Q: What chemical problem does this site on the ribonuclease P protein component from Pseudomonadota pose for a nanobody?

A: It mixes strands and a helix bearing greasy side chains with polar, charged loops. A binder must cover the former while replacing the hydrogen bonds that water gives the latter. All structures and effects here come from comparing computer predictions, not from measurement.

Q: The sequences follow, each numbered sequentially rather than by an antibody scheme.

Target: MSVSHTEGAGNNGELRPAGISIGRLRKRPEFQRVAKGRRYHAPGFTVQCAPRDDNETLARFGLTITRKVGTAVERNRIRRRLRAVLATSSDIPSKPGHDYVLVARREALYLPFPELIRDMQTAISGVGGKSRRKTPDKNPE

Starting binder: EVQLVESGGGLVQTGDSLRLSCAASGSNFRYNTMAWFRQAPGKQRELVARVDYDGDTKYADFAKVRFTISRDTAKQTVYLQMSSLRPEDTAVYYCAVSKVITMYWGQGTQVTVSS

Modelled complex:
Amino acid sequence: MSVSHTEGAGNNGELRPAGISIGRLRKRPEFQRVAKGRRYHAPGFTVQCAPRDDNETLARFGLTITRKVGTAVERNRIRRRLRAVLATSSDIPSKPGHDYVLVARREALYLPFPELIRDMQTAISGVGGKSRRKTPDKNPE
Amino acid sequence: EVQLVESGGGLVQTGDSLRLSCAASGSNFRYNTMAWFRQAPGKQRELVARVDYDGDTKYADFAKVRFTISRDTAKQTVYLQMSSLRPEDTAVYYCAVSKVITMYWGQGTQVTVSS
Repeated sequence: MSVSHTEGAGNNGELRPAGISIGRLRKRPEFQRVAKGRRYHAPGFTVQCAPRDDNETLARFGLTITRKVGTAVERNRIRRRLRAVLATSSDIPSKPGHDYVLVARREALYLPFPELIRDMQTAISGVGGKSRRKTPDKNPE
Repeated sequence: EVQLVESGGGLVQTGDSLRLSCAASGSNFRYNTMAWFRQAPGKQRELVARVDYDGDTKYADFAKVRFTISRDTAKQTVYLQMSSLRPEDTAVYYCAVSKVITMYWGQGTQVTVSS
């Protein structure tokens, strides 16, 4: 199992710019809860999703990369690639107050990066669904 | 680089209304959630309201009757209309935008409600 660095951890990071928070799953019960939620299968990973019962806004993401997927070097590459998709793409339609887990497959090692981005966009859209909009009975601006 | 510019804060009296605005610029925010939080002295920051790209909203219990969040997607701007303001609403109000794993925070705007 590759060791993940904590440099990307939310408010603990040393190089974190002021005014930024990063959403990350940390604890096994959180992963277990999300695993019971909705899921969507993409070529390089499966997305699992569950809503939270809190007043937080930020979506949180976790990664599961088991040893059967590859060697430690290969698993680290998968981790870097998936984190890069999440960190650099602005077109991933995550929903507020939801937790997501990416369960990696070996294909994430070699699929072209643009395909990983598109697959992530499709999977997050599909697993999240669309909420029906309601307009409050108040005078809007 | 993401920038959030809040405006509309100030000193008002109990019962007054106030409208906060926050414009987001920098990167593409097509699938974002926009939110207002507040923090009174000595208290933890708390959600006031949020609105996602689909228009779904969530309000804190204290805000549900008296405050309305709305957004203008074309201008990438979120608004908070506050009515029937009370001294306990005195706080720094923060705009926030959530993009994937990252939440960006504005510098905050002071709202002070005098008796």

Binder Asp56 forms a salt bridge with target Lys95, and Thr102 grazes target Ile20, Ser21 and Leu58. Is p.Asp56Ser with p.Thr102Asn predicted to be better, worse or tied?

A: Much worse. No reliable pose emerges. Losing the charge pair may contribute, but the two mutations cannot be separated here.

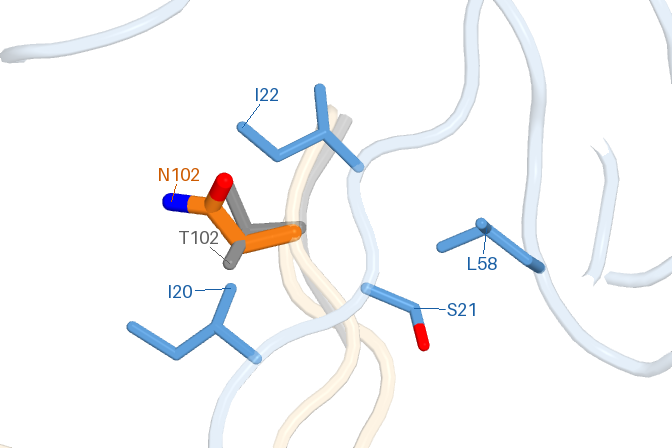
Binder p.Thr102Asn near target Ile20, Ser21, Ile22 and Leu58, with the old side chain gray, the new orange and the target blue. In every panel, a dashed line is a polar contact in that particular model; the discussion ignores those that don't recur across predictions.

Q: Binder Tyr104 lies against target Ile20. Is p.Tyr104Ser a predicted upgrade?

A: No, a downgrade. Serine keeps no lasting contact, probably being too small to cover the isoleucine.

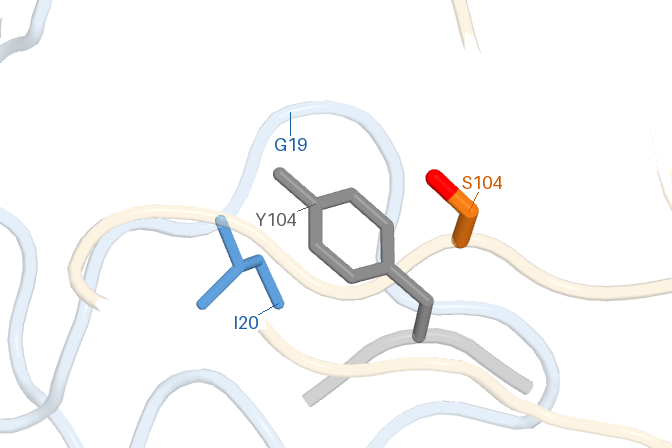
Binder p.Tyr104Ser beside target Gly19 and Ile20.

Q: Does p.Asp56Gly, at the partner of target Lys95, give a stronger or weaker predicted binder?

A: A weaker one. The salt bridge goes and the pose moves. Glycine, like serine, lacks the charge that seems useful in this arrangement.

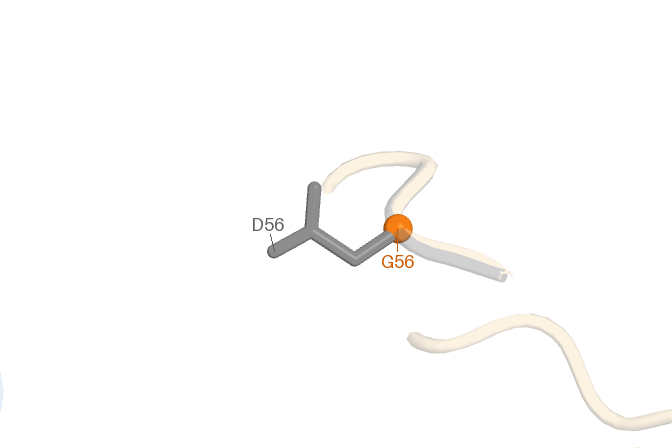
Binder p.Asp56Gly, the old binder overlaid on the new pose, with no target residue close enough to draw.

Q: Binder Thr33 rests on target Thr57 and Pro96. After p.Thr33Val, is modelled binding more or less avid?

A: Less avid, it seems. The pose shifts, yet valine touches the same residues, so the contacts leave the loss unexplained.

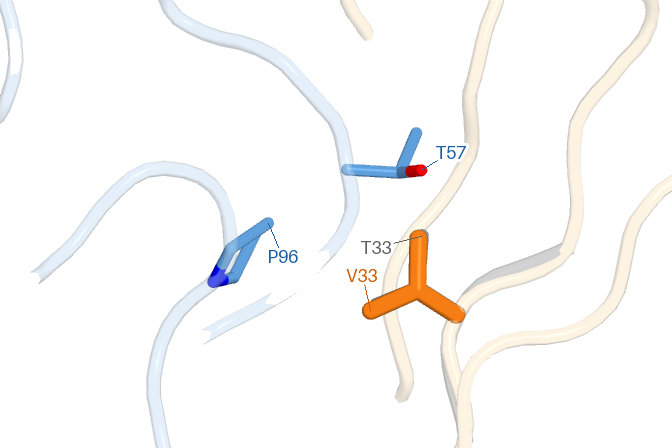
Binder p.Thr33Val by target Thr57 and Pro96, the old binder overlaid on the new pose.

Q: Binder Met103 touches target Thr57 and Leu58 and shares a backbone hydrogen bond with target Ser21. How would you tag the prediction for p.Met103Gln?

A: Better, and it becomes the current lead. Glutamine keeps the Ser21 and Leu58 contacts and hydrogen-bonds to Thr57, suggesting that a slender, polar-tipped side chain suits this loop. Binder Phe37 and Ser98 also engage Thr57, although binder Asp56 loses its salt bridge.

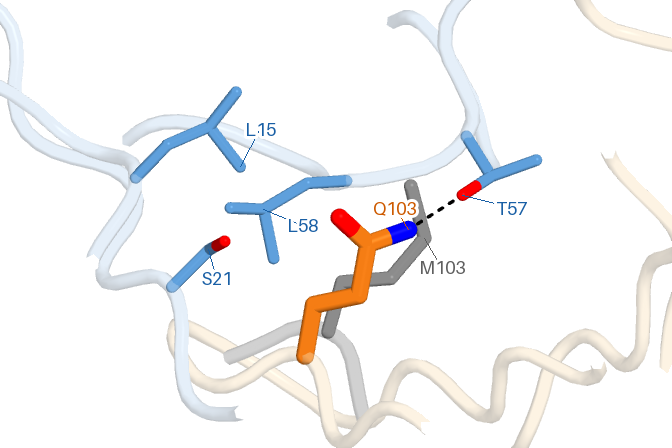
Binder p.Met103Gln among target Leu15, Ser21, Thr57 and Leu58.

Q: Besides that glutamine, binder Tyr53 touches target Pro93 and Lys95, hydrogen-bonding to the proline's backbone. Is p.Tyr53Ala with p.Gln103Val expected to be an upgrade?

A: No, a steep downgrade, without a dependable pose. Both mutations remove hydrogen-bonding side chains, and either could be responsible.

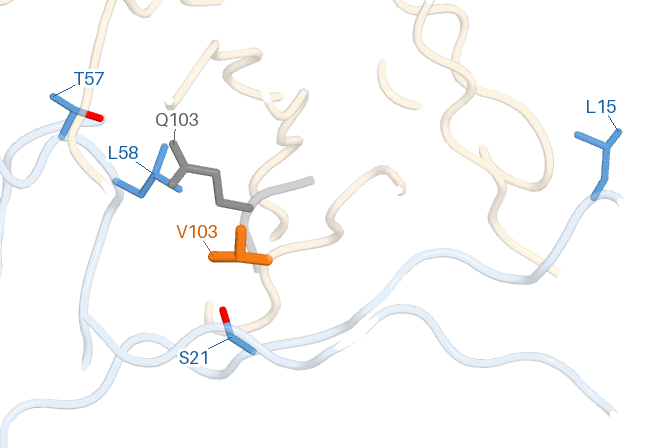
Binder p.Gln103Val among target Leu15, Ser21, Thr57 and Leu58.

Q: Binder Gln103 contacts target Ser21, Thr57 and Leu58. Is p.Gln103Trp predicted to bind more strongly or weakly than the current lead?

A: Far more weakly. Ser21 and Leu58 stay engaged, but the Thr57 bond goes, the pose moves, and binder Thr33, Leu47 and Arg50 lose contacts along that loop. The bulky ring probably cannot stand in for the amide.

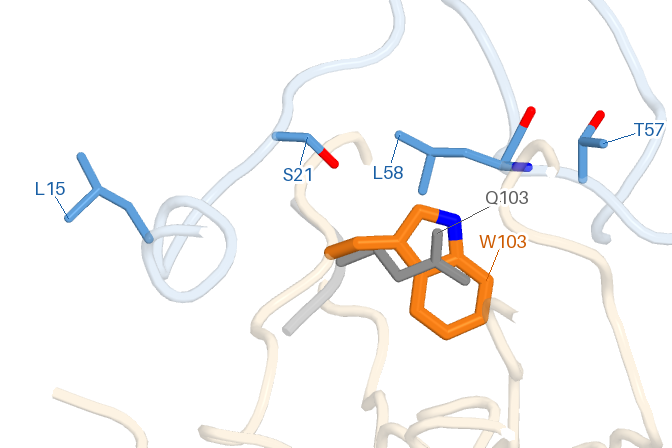
Binder p.Gln103Trp among target Leu15, Ser21, Thr57 and Leu58.

Q: Binder Phe29 has no stable contact, Tyr31 covers target Asp91, Ile92 and Pro93, and Ile101 touches target Phe61 and Leu86, with a backbone bond to Gly23. What do p.Phe29Ser, p.Tyr31Phe and p.Ile101Phe together do to predicted avidity?

A: It seems to rise, and all three enter the current lead. Phe101 keeps those contacts, while binder positions 29 and 31 have no steady partner. In the shifted pose, binder Asn32 hydrogen-bonds to target Ile92 and Ser94, and binder Val100 to Ser94. These may outweigh bonds lost elsewhere, but no single mutation can be credited.

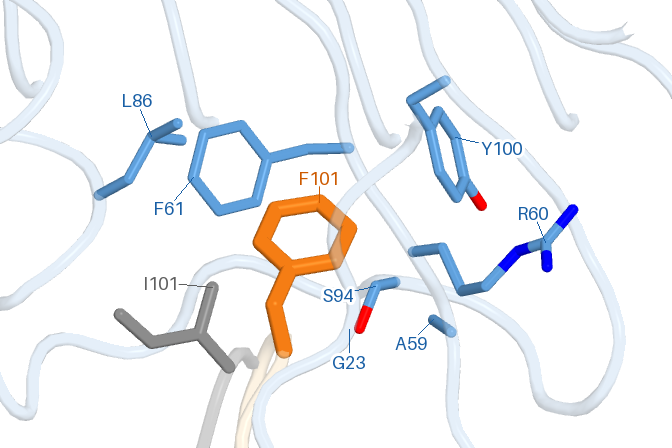
Binder p.Ile101Phe with target Gly23, Phe61, Leu86 and their neighbours.

Q: Binder Ser98 now just brushes target Thr57. Better, worse or a tie for p.Ser98Gly in the predictions?

A: Better, so it is carried forward. Glycine makes no steady contact, but may let CDR3 settle: the pose shifts, binder Phe101 reaches target Ile124, and binder Gln103 bonds to the backbone of target Leu58.

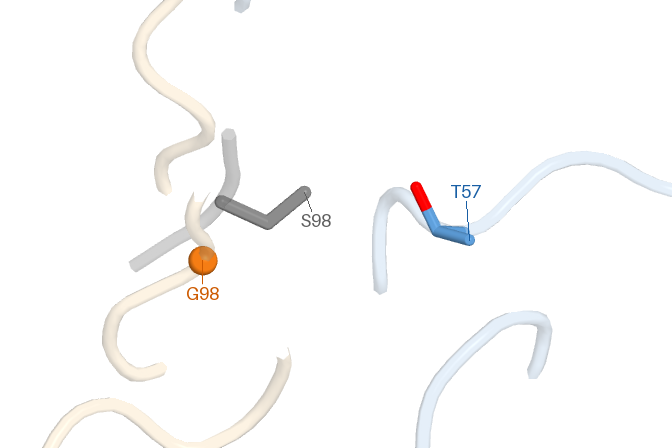
Binder p.Ser98Gly near target Thr57.

Q: Binder Ser29 now hydrogen-bonds to the backbone of target Ser90, and Thr102 leans on target Ile22. Is p.Ser29Asp with p.Thr102Leu a predicted upgrade?

A: No, a large downgrade, with no trustworthy pose. Both mutations remove a hydroxyl and add bulk, and either might be at fault.

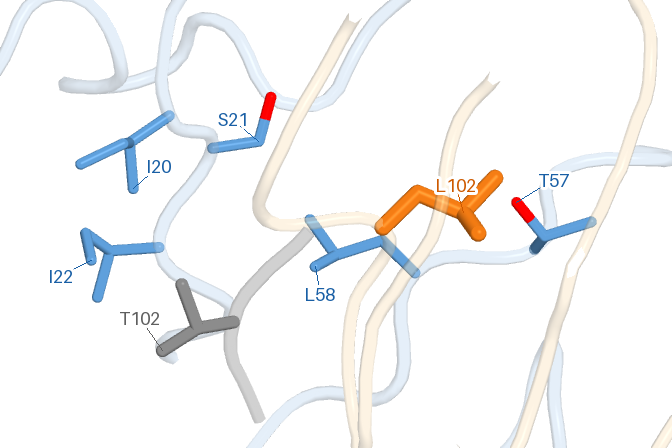
Binder p.Thr102Leu laid onto the earlier pose, near target Ile20, Ser21, Ile22, Thr57 and Leu58.

Q: Binder Tyr59 touches target Lys138. Which describes p.Tyr59Ile, a stronger or a weaker predicted binder?

A: Neither; it is about equivalent, and is not kept. The contact disappears and the pose shifts, suggesting that this contact matters little.

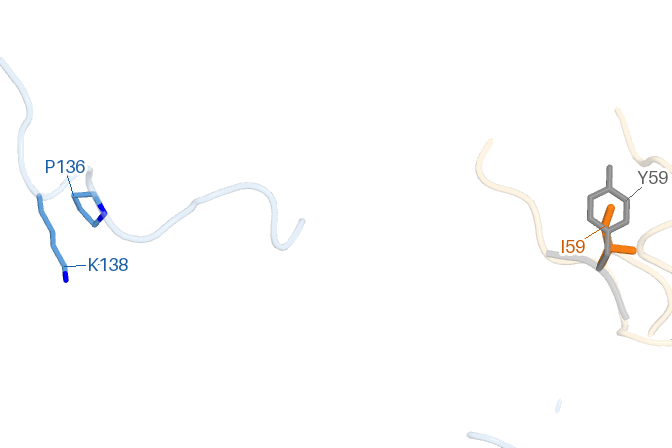
Binder p.Tyr59Ile near target Pro136 and Lys138.

Q: Binder Val100 sits against target Ile92, and its backbone bonds to target Ser94. Is binding expected to be more or less avid after p.Val100Thr?

A: Much less avid, with no convincing pose. Threonine swaps a methyl for a hydroxyl, which is probably costly in greasy surroundings.

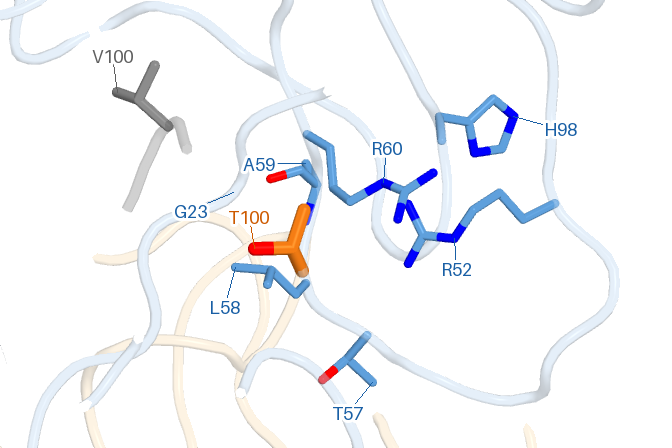
Binder p.Val100Thr laid onto the earlier pose, with target Gly23, Leu58, Ala59, Arg60 and their neighbours.

Q: Binder Thr102 contacts target Ile22. Which predicted tag fits p.Thr102Met?

A: Worse, by a wide margin, and the pose is uncertain. Like asparagine and leucine, methionine lacks threonine's compact, hydroxyl-bearing shape, which this spot may need.

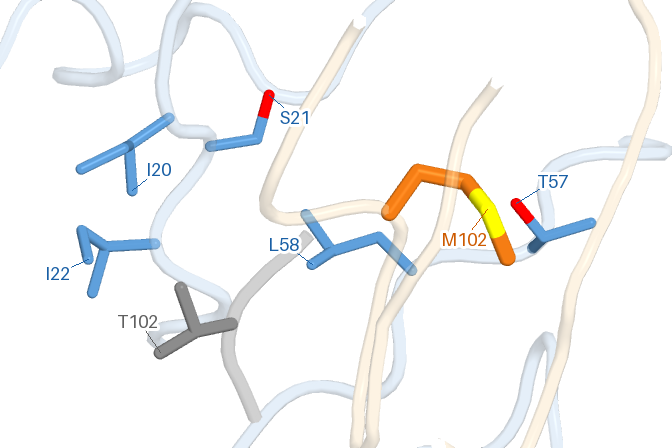
Binder p.Thr102Met laid onto the earlier pose, near target Ile20, Ser21, Ile22, Thr57 and Leu58.

Q: Binder Thr57 has no lasting contact, while Phe101 bonds to target Gly23 and touches target Ala59, Arg60, Phe61, Leu86, Ser94, Tyr100 and Ile124. Is p.Thr57Met with p.Phe101Asp a modelled upgrade?

A: Yes, an upgrade, and both join the current lead. Met57 has no steady partner, and Asp101 keeps only the Gly23 backbone bond and Phe61. As the pose shifts, binder Val100 moves onto target Phe61 and Leu86, perhaps compensating for the ring. Neither mutation is isolated.

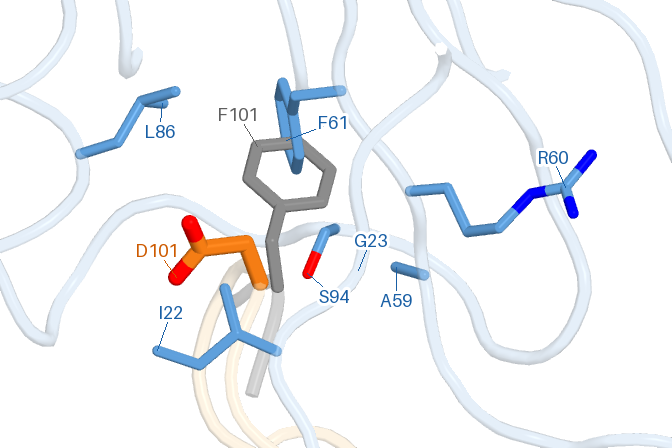
Binder p.Phe101Asp with target Ile22, Gly23, Phe61, Leu86 and their neighbours.

Q: Binder Ser29 hydrogen-bonds to target Ser90, while Asn32 bonds to target Ile92 and Ser94 and touches Pro93. Does p.Ser29Ala with p.Asn32Met give a stronger or weaker predicted binder?

A: A far weaker one, with no reliable pose. Stripping polar groups from both probably leaves this target loop unsatisfied, though their shares are unknown.

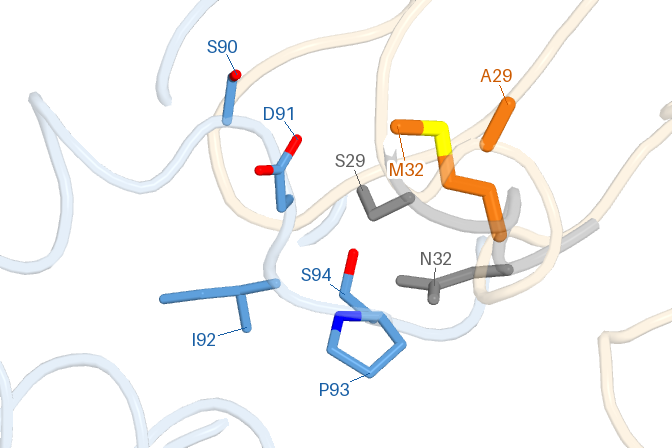
Binder p.Asn32Met and p.Ser29Ala beside the target loop from Ser90 to Ser94.

Q: Binder Thr102 now lightly touches target Ile20, Ser21, Ile22 and Leu58. After p.Thr102Val, is predicted binding more or less avid?

A: Much less avid, it seems, and no pose is dependable. Valine nearly matches threonine's shape, which points to the hydroxyl, although the target contacts do not reveal its role.

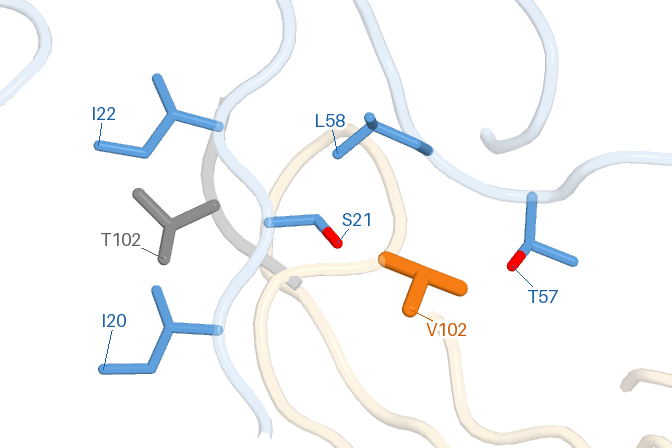
Binder p.Thr102Val laid onto the earlier pose, near target Ile20, Ser21, Ile22, Thr57 and Leu58.

Q: Which design is best overall?

A: The one carrying p.Phe29Ser, p.Tyr31Phe, p.Thr57Met, p.Ser98Gly, p.Ile101Asp and p.Met103Gln. It is predicted to be far better than the start, with a confidently modelled interface.

Final binder: EVQLVESGGGLVQTGDSLRLSCAASGSNSRFNTMAWFRQAPGKQRELVARVDYDGDMKYADFAKVRFTISRDTAKQTVYLQMSSLRPEDTAVYYCAVGKVDTQYWGQGTQVTVSS

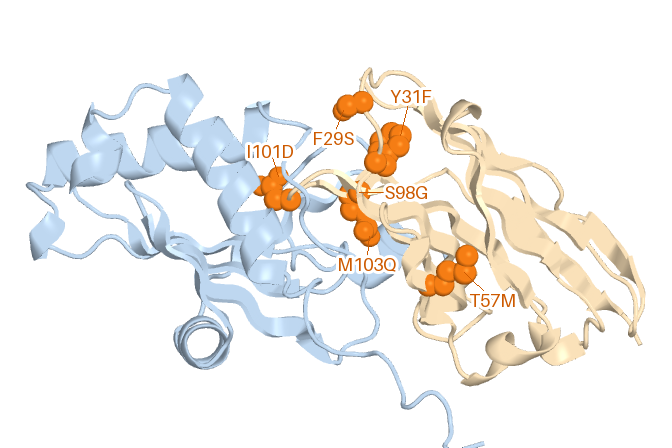
The final complex, with the target pale blue, the binder pale orange and side chains that differ from the start as orange spheres.

Q: What does this target want from a binder?

A: The predictions favor backbone pairing from binder positions 101, 103 and 105 to target Gly23, Ser21 and Gly19. They favor greasy binder Val100 against target Phe61, Leu86 and Ile92, and aromatic Tyr104 over target Ile20. The loops suit polar partners: binder Gln103 for target Thr57, Ser29 and Asn32 for target Ser90 to Ser94, and Asp52 for target Lys95.

On the binder, they also favor glycine at 98 and threonine at 33 and 102, while position 101 accommodates quite different side chains. They disfavor a bulky ring at 103, a hydroxyl at 100, a small residue at 104 and every replacement tried for Thr102, however slight its contacts look.